# Reshaping a nanobody against dihydroneopterin aldolase

Let's begin with the surface our nanobody covers on its target, a bacterial 7,8-dihydroneopterin aldolase. A short helix presents both greasy and charged side chains, flanked by two tyrosines and a loop containing proline and glycine. Every structure and effect you will see is computed by modelling the complex, and none is measured.

Here is the target: MGVIEIEGMHFYAYHGHFEAERLVGNEFSIDVVLETDCAAASVSDDLSDALNYQVVYDIIKKEMQVKSCLLEHVARRILHALSAEFPSIQKAKIKVSKLNPPMGGEIEKVSVTLSL

And here is the starting binder: QVQLQESGGGLVQPGGSLRLSCAASGFTSSNIVMGWFRQAPGKEREFVAASNNVRGATNYADSVKGRFTISTDNAKNTVYLQMNSLNSGDTAVYYCAAAGIDRRGRLRRGGGIYWGQGTQVTVSS

This is the structural model for those sequences.
């Protein structure tokens, strides 16, 4: 089994409940950790045998364009979309971070981590 | 002091069109986001559309995509909302909203939303 990580994927999006979040938007950062069988690709050196991380990024990008009120909901949508596209994923973990959240104070980020 | 003045509301038949405008004054920086919210009787105020002049981006509520278009005249600090294919669900008071943003397009710390007084849009036969 191998682990594929895509870290620091940045998006600008409008997730959230507050009016300022819908009007102005926020920066988001996403990290994913995918456990999958890498054995065939490690031997063949063939892209068709590997989990295509470009497709993983494209799925995440698409889901980030669909507005949600809760980070948990965004994270769940992404995990389910990845699992549906890549049945070979054994375990998946995602961290969705909202940067500089509009919470009244100086807060660098708020994050939700979910696993499947 | 920041002031927002809406205009262009009125009565329109289903399937018709209206164009709202909102002129902003009193911002100390040209880095602003302007947009529209609406509130129907007995409902919470909801987002309609926004234009972020730093990011060069527009954002729409799902309920108005393809029917409404937001645009700006930066020389006049004015935002417009072209509303087409109106239906009874679009009946509401429409509020202009604006916020000062930084050079990355984020809400300024300590900042908030400035609101206009609202303009009534009524879709009725």
């Amino acid at each position: 089994m191998g682990v594929i990580e895509i870290e620091g994927m940045h998006f600008y999006a409008y997730h959230g409940h507050f009016e300022a979040e819908r009007l102005v938007g926020n920066e988001f950062s996403i990290d994913v950790v995918l456990e999958t069988d890498c054995a065939a690709a490690s031997v063949s050196d063939d892209l068709s045998d590997a989990l295509n991380y470009q497709v993983v990024y494209d799925i995440i990008k698409k889901e980030m364009q669909v507005k949600s009120c809760l980070l948990e909901h965004v994270a769940r949508r992404i995990l389910h979309a990845l699992s549906a596209e890549f049945p070979s994923i054994q375990k998946a973990k995602i961290k969705v971070s909202k940067l500089n959240p509009p919470m009244g104070g100086e807060i660098e980020k708020v994050s939700v981590t979910l696993s499947l | 002091q920041v002031q927002l003045q809406e205009s262009g509301g009125g009565l329109v038949q289903p399937g018709g069109s209206l164009r709202l405008s909102c002129a902003a004054s009193g911002f100390t920086s040209s880095n602003i986001v302007m947009g529209w919210f609406r509130q129907a009787p007995g409902k919470e105020r909801e987002f309609v559309a926004a234009s972020n002049n730093v990011r060069g981006a527009t954002n729409y509520a799902d309920s108005v995509k393809g029917r409404f278009t937001i645009s700006t005249d930066n020389a006049k600090n004015t935002v417009y909302l072209q509303m087409n294919s109106l239906n009874s669900g679009d009946t509401a008071v429409y509020y202009c909203a604006a916020a000062g943003i930084d050079r990355r397009g984020r809400l300024r710390r300590g900042g908030g939303i400035y609101w206009g007084q609202g303009t009534q849009v009524t879709v009725s036969s």

Numbering runs sequentially along each chain, with no antibody scheme. In the starting model, binder Val33, Phe37, Ala50, Ala97 and Ile113 gather around target Leu23, while binder Arg45 forms a salt bridge with target Glu19. Each variant makes its swaps together in the running best binder, so one swap can rarely take the credit or blame.

## Asn52→Trp, Arg104→Asn, Leu107→Ile

The complex with the binder bearing Asn52→Trp, Arg104→Asn and Leu107→Ile is predicted to be looser than with the starting design. No reliable pose emerges, so we can only ask what is disturbed. In CDR3, Arg104 has a salt bridge to target Glu27, which neutral asparagine cannot make, and Leu107 rests on target Val24. In CDR2, tryptophan adds bulk beside target Tyr12.

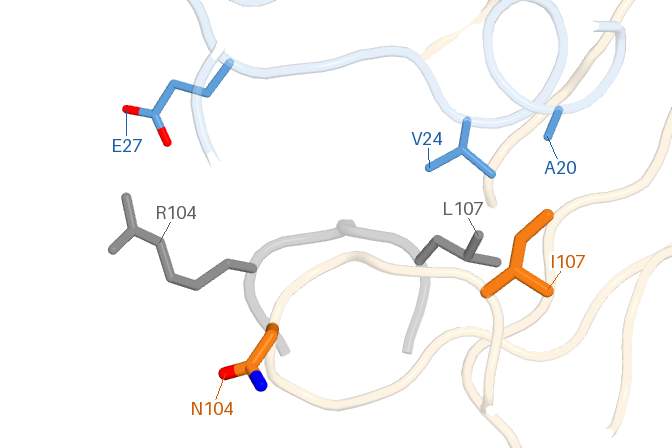
Binder swaps Leu107→Ile and Arg104→Asn with target Ala20, Val24 and Glu27, showing old side chains in gray, new ones in orange and target residues in blue. These views use one predicted model apiece and draw its polar contacts as dashes; the text counts only contacts that most of the models share.

## Ala57→Ile, Arg108→Ser, Gly110→Ser

For the Ala57→Ile, Arg108→Ser and Gly110→Ser variant, predicted binding improves. In CDR2, Ala57 only grazes target Tyr14, whereas isoleucine lies against target Tyr12, plausibly a good hydrophobic partner for that ring. The CDR3 serines, replacing residues without steady contacts, brush target Pro102 and Gly104. Binder Arg55 gains a salt bridge to target Glu27, though hydrogen bonds to target Arg22 and Lys67 go. We carry all three swaps forward.

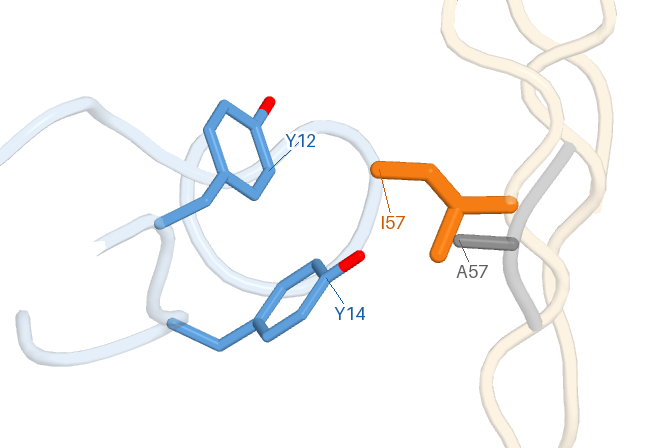
Binder swap Ala57→Ile with target Tyr12 and Tyr14.

## Val33→Leu, Asn59→Glu, Ile101→Gly

The predicted outcome of Val33→Leu, Asn59→Glu and Ile101→Gly is a large loss of engagement, with no dependable pose. In the running best, CDR1's Val33 and CDR3's Ile101 both cover target Val24. Leucine may crowd that spot while glycine strips away packing, and glutamate puts a charge where Asn59 meets target Tyr14.

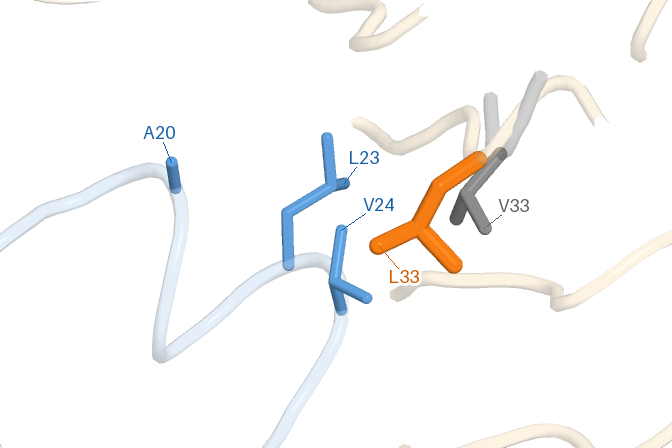
Binder swap Val33→Leu, overlaid on the earlier pose, with target Ala20, Leu23 and Val24.

## Asp102→Ser, Leu107→Phe, Gly112→Gln

With Asp102→Ser, Leu107→Phe and Gly112→Gln, the modelled complex is looser than with the running best. Binder Leu107 nestles among target Ala20, Glu21, Val24 and Pro102; phenylalanine keeps only Ala20 and Val24, perhaps because a flat ring fits less well. Neither the serine nor the glutamine holds a contact. Binder Arg109 loses its backbone hydrogen bonds to target Met103 and Gly104, and the returning bonds to target Arg22 and Lys67 do not compensate.

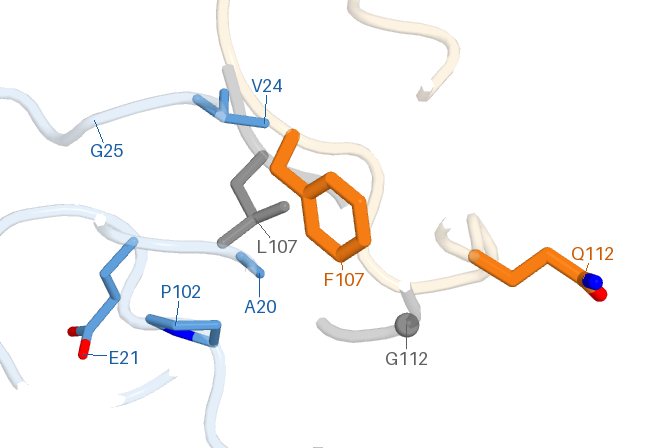
Binder swaps Leu107→Phe and Gly112→Gln with target Ala20, Glu21, Val24, Gly25 and Pro102.

## Asn59→Thr, Gly105→Lys, Gly111→Tyr

For Asn59→Thr, Gly105→Lys and Gly111→Tyr, expected binding deteriorates sharply, and the binder finds no convincing placement. Threonine alters the contact with target Tyr14. Both CDR3 glycines skim the target, Gly105 near Tyr12 and Val24, Gly111 near Ala20 and Pro102, so large side chains could crowd the interface or restrict the loop.

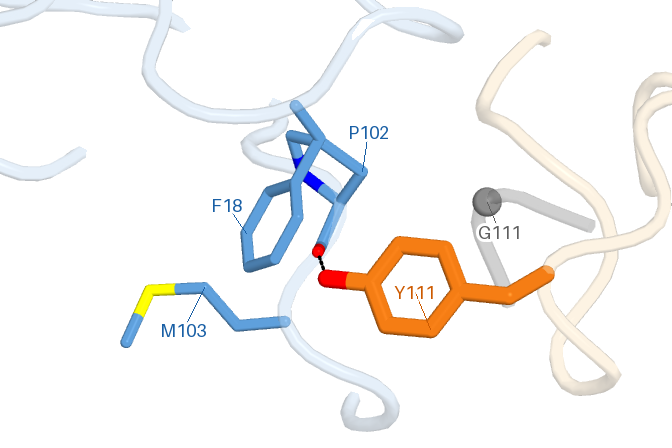
Binder swap Gly111→Tyr with target Phe18, Pro102 and Met103.

## Ala50→Leu, Ser108→Lys, Arg109→His

Together, Ala50→Leu, Ser108→Lys and Arg109→His bring a large predicted loss and an uncertain pose. CDR2's Ala50 already touches target Leu23, so leucine may have no room. The other swaps alter the CDR3 stretch running along the target loop, where binder Arg109 supplies backbone hydrogen bonds and leans on target Glu106.

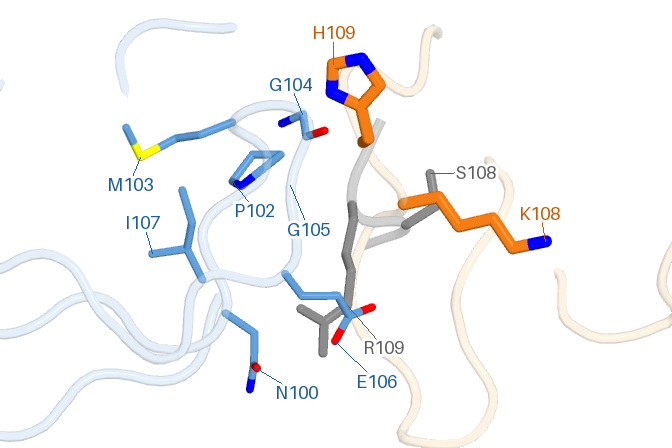
Binder swaps Arg109→His and Ser108→Lys with target Asn100 and the stretch from Pro102 to Ile107.

## Val33→Ile, Ala97→Ser, Arg109→Phe

The binder bearing Val33→Ile, Ala97→Ser and Arg109→Phe is predicted to form a looser complex. Isoleucine keeps valine's contacts with target Leu23 and Val24, and serine, like alanine, just brushes Leu23. The visible change is at binder position 109: phenylalanine lies on target Gly104 and Gly105, without arginine's backbone bonds or its contact with target Glu106. That exchange may be the cost.

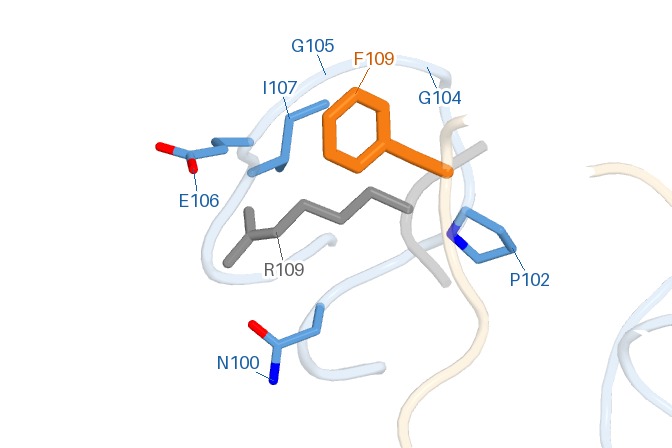
Binder swap Arg109→Phe with target Asn100, Pro102, Gly104, Gly105, Glu106 and Ile107.

## Gly35→Leu, Gly105→Ile, Arg106→His

For Gly35→Leu, Gly105→Ile and Arg106→His, predicted binding falls steeply, leaving no trustworthy pose. CDR1's Gly35 sits at the edge of target Leu23, where an added side chain might obstruct docking. Binder position 105 again gains bulk, and histidine shortens Arg106's reach toward target Glu27 and Asn100.

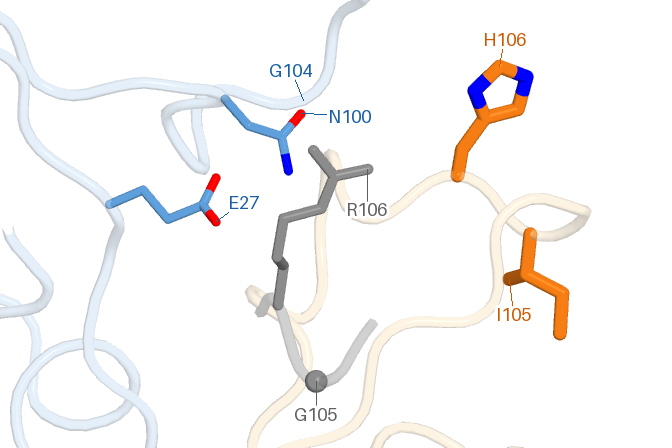
Binder swaps Arg106→His and Gly105→Ile, overlaid on the earlier pose, with target Glu27, Asn100 and Gly104.

## Asn59→Val, Arg106→Val, Gly111→Ile

The modelled outcome of Asn59→Val, Arg106→Val and Gly111→Ile is a loss of engagement. Binder Val59 still meets target Tyr14, Val106 makes only glancing contacts and no longer reaches target Asn100, and Ile111 adds packing against target Phe18 and Pro102. The contacts don't readily explain the loss, but notice that extra hydrophobic contact guarantees nothing.

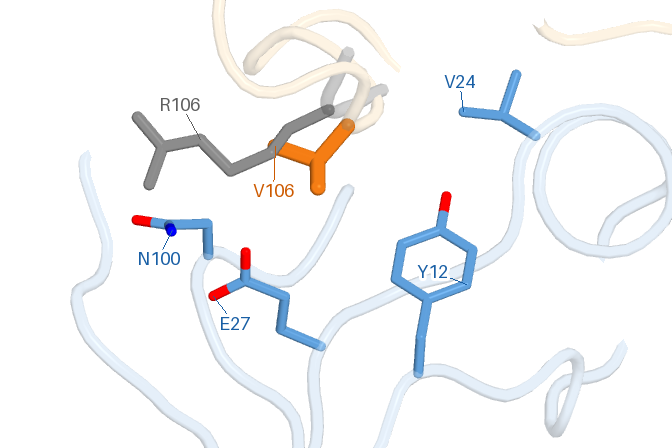
Binder swap Arg106→Val with target Tyr12, Val24, Glu27 and Asn100.

## Gly105→Arg, Arg109→Asn, Ser110→Gln

With Gly105→Arg, Arg109→Asn and Ser110→Gln, we expect a looser complex than with the running best. The new arginine only grazes target Glu27, forming no salt bridge. Binder positions 109 and 110 let go of the target loop, backbone bonds included, which plausibly explains the decline. Again the bonds to target Arg22 and Lys67 return without rescuing the variant.

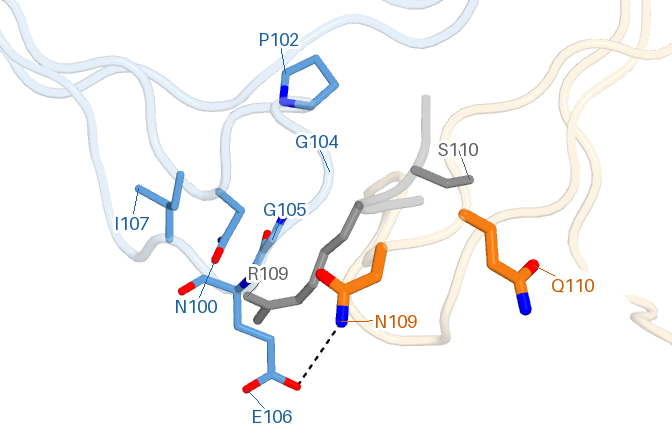
Binder swaps Arg109→Asn and Ser110→Gln with target Asn100, Pro102, Gly104, Gly105, Glu106 and Ile107.

## Val33→Trp, Arg109→Lys, Ile113→Thr

For Val33→Trp, Arg109→Lys and Ile113→Thr, computed binding deteriorates greatly, and no pose is credible. Lysine preserves the charge near target Glu106, but the other swaps flank target Leu23. Tryptophan may overfill one side, while threonine shrinks and makes polar the CDR3 side chain covering target Glu19, Ala20 and Leu23.

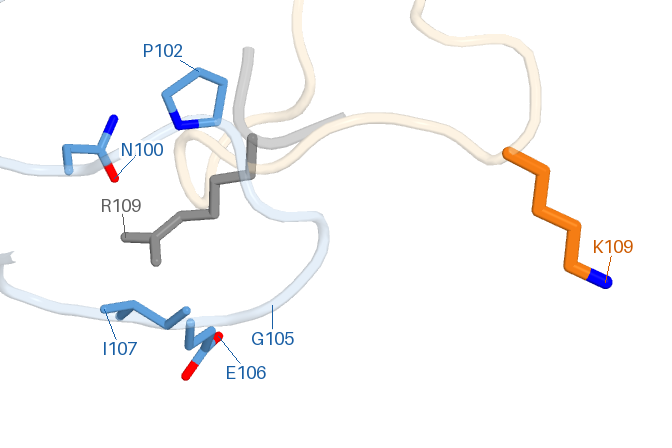
Binder swap Arg109→Lys, overlaid on the earlier pose, with target Asn100, Pro102, Gly105, Glu106 and Ile107.

## Gly35→Leu, Gly105→Val, Leu107→Phe

Combining Gly35→Leu, Gly105→Val and Leu107→Phe gives a large predicted loss, again without a settled pose. We have seen binder Phe107 dock in another variant, so suspicion falls more on filling the two glycine positions, beside target Leu23 and Val24. We cannot separate their effects.

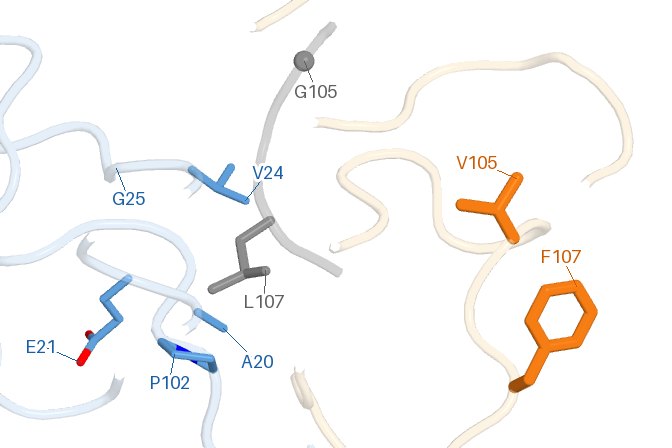
Binder swaps Leu107→Phe and Gly105→Val, overlaid on the earlier pose, with target Ala20, Glu21, Val24, Gly25 and Pro102.

## Val33→Ala, Gly100→Glu, Gly111→Asp

The complex with the binder bearing Val33→Ala, Gly100→Glu and Gly111→Asp is predicted to be tighter than with the running best. Yet alanine touches target Leu23 and Val24 more lightly than valine, and neither new acid holds a contact.

Look instead along CDR3. Binder Arg106 now hydrogen-bonds to target Asn100, Ser110 rests on target Phe18, and Ser108 pairs backbones with target Gly104 as Arg109 gives up its backbone bonds. The benefit may be indirect, through a reseated loop. We keep all three swaps.

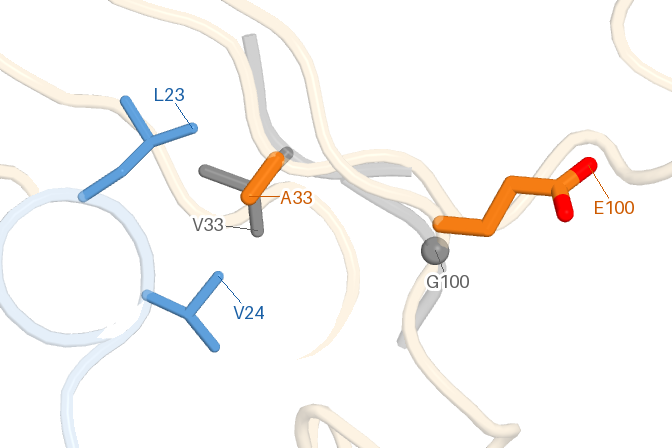
Binder swaps Val33→Ala and Gly100→Glu with target Leu23 and Val24.

## Ala33→Pro, Arg106→Pro, Ser110→Phe

For Ala33→Pro, Arg106→Pro and Ser110→Phe, predicted binding worsens greatly. Binder Pro33 does meet target Val24, but Pro106 forfeits the hydrogen bond to target Asn100. Binder Phe110 settles on target Ala20 and Pro102, giving up serine's Phe18 contact and backbone bond to Pro102. Binder Leu107 also slips off target Ala20 and Glu21, suggesting that CDR3 has shifted despite new contacts in CDR2.

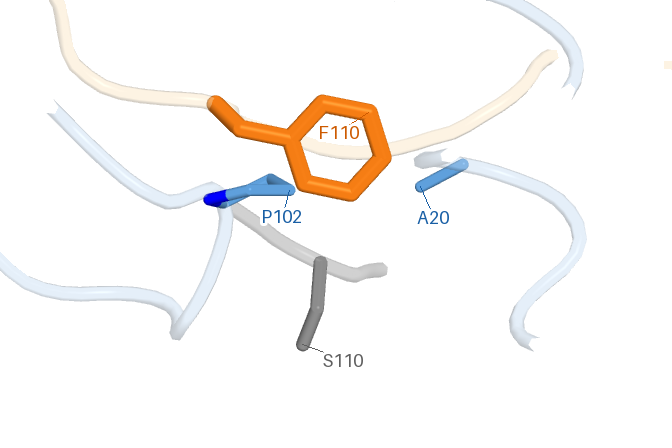
Binder swap Ser110→Phe, with the old binder overlaid on the new pose, beside target Ala20 and Pro102.

## Ile57→Ala, Arg104→Asn, Gly112→Ala

The computed outcome of Ile57→Ala, Arg104→Asn and Gly112→Ala is a loss of engagement. Binder positions 104 and 112 have no steady contact before or after, while alanine at 57 gives up the packing on target Tyr12. New hydrogen bonds from binder Asn52 and Asn59 don't make up for it. This supports isoleucine's value without isolating it.

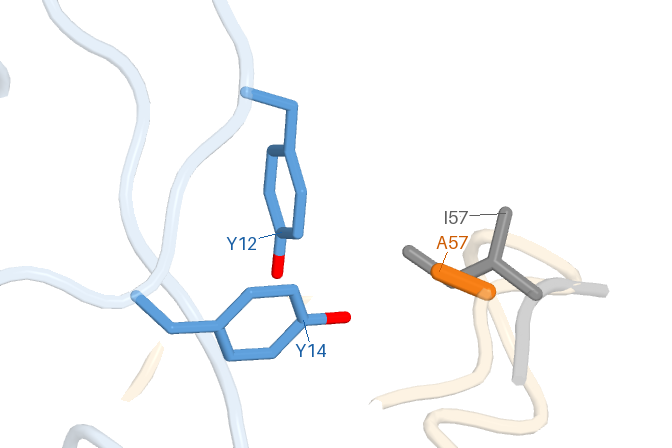
Binder swap Ile57→Ala with target Tyr12 and Tyr14.

## Asn52→Asp, Leu107→Met, Ser108→Thr

With Asn52→Asp, Leu107→Met and Ser108→Thr, the modelled complex is much looser. Methionine keeps leucine's partners, but threonine lacks serine's backbone bond to target Gly104. Aspartate loses asparagine's light touch on target Tyr12 and Val24, and binder Arg55 stops packing against target Glu27. These modest changes only partly explain so large a drop.

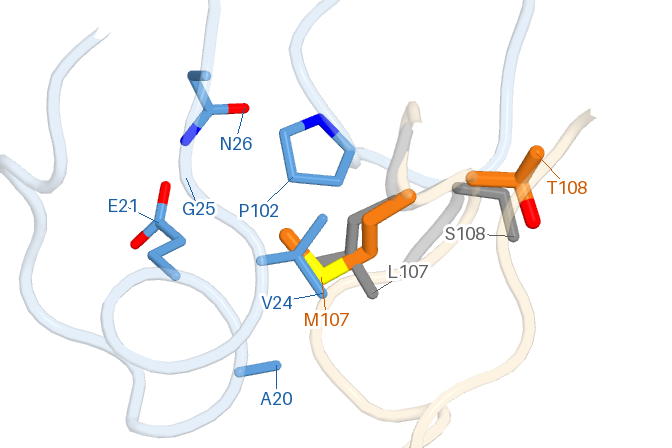
Binder swaps Leu107→Met and Ser108→Thr with target Ala20, Glu21, Val24, Gly25, Asn26 and Pro102.

## Gly35→Phe, Arg55→Trp, Arg109→Leu

For Gly35→Phe, Arg55→Trp and Arg109→Leu, expected binding deteriorates sharply, with no reliable pose. Tryptophan cannot reproduce the salt bridge from CDR2's Arg55 to target Glu27, and phenylalanine may crowd target Leu23. Binder Arg109 only skims the target in the running best, so its role is harder to read.

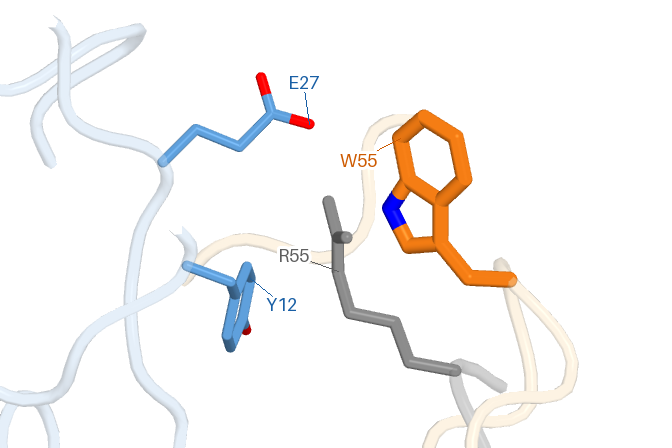
Binder swap Arg55→Trp with target Tyr12 and Glu27.

## What this target wants

The best design overall carries Val33→Ala, Ala57→Ile, Gly100→Glu, Arg108→Ser, Gly110→Ser and Gly111→Asp. It is predicted to bind far better than the start, with moderate confidence in the modelled interface.

Here is its sequence: QVQLQESGGGLVQPGGSLRLSCAASGFTSSNIAMGWFRQAPGKEREFVAASNNVRGITNYADSVKGRFTISTDNAKNTVYLQMNSLNSGDTAVYYCAAAEIDRRGRLSRSDGIYWGQGTQVTVSS

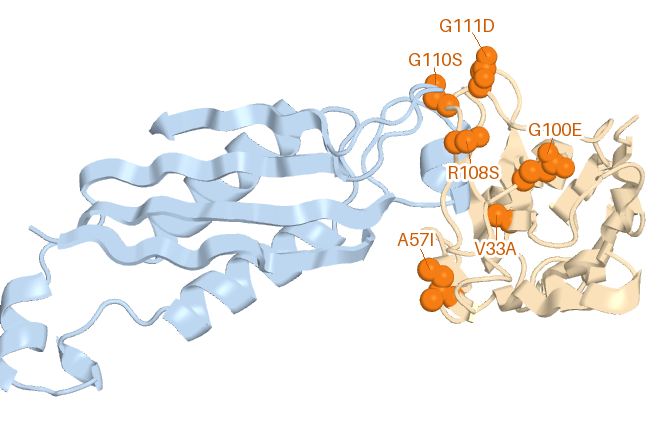
The whole final complex, with the target pale blue, the binder pale orange and side chains that differ from the start as orange spheres.

Remembering that the swaps come in groups, what do the predictions favor? First, a hydrophobic cradle for the target helix: binder Phe37, Ala50, Ala97 and Ile113 around target Leu23, with Ile101 and Leu107 on target Val24. At the rim, they favor aliphatic Ile57 on target Tyr12, Asn59 by target Tyr14, and positive Arg45 and Arg55 opposite target Glu19 and Glu27. Along the target loop, they favor binder Arg106 reaching Asn100, and small serines at 108 and 110 whose backbones pair with target Gly104 and Pro102.

They argue against adding bulk at binder positions 33, 35 and 105, and against replacing Leu107 or Arg109, since every variant doing so fares worse. Above all, the predictions favor room for the target helix and a CDR3 backbone lying close along the neighboring loop.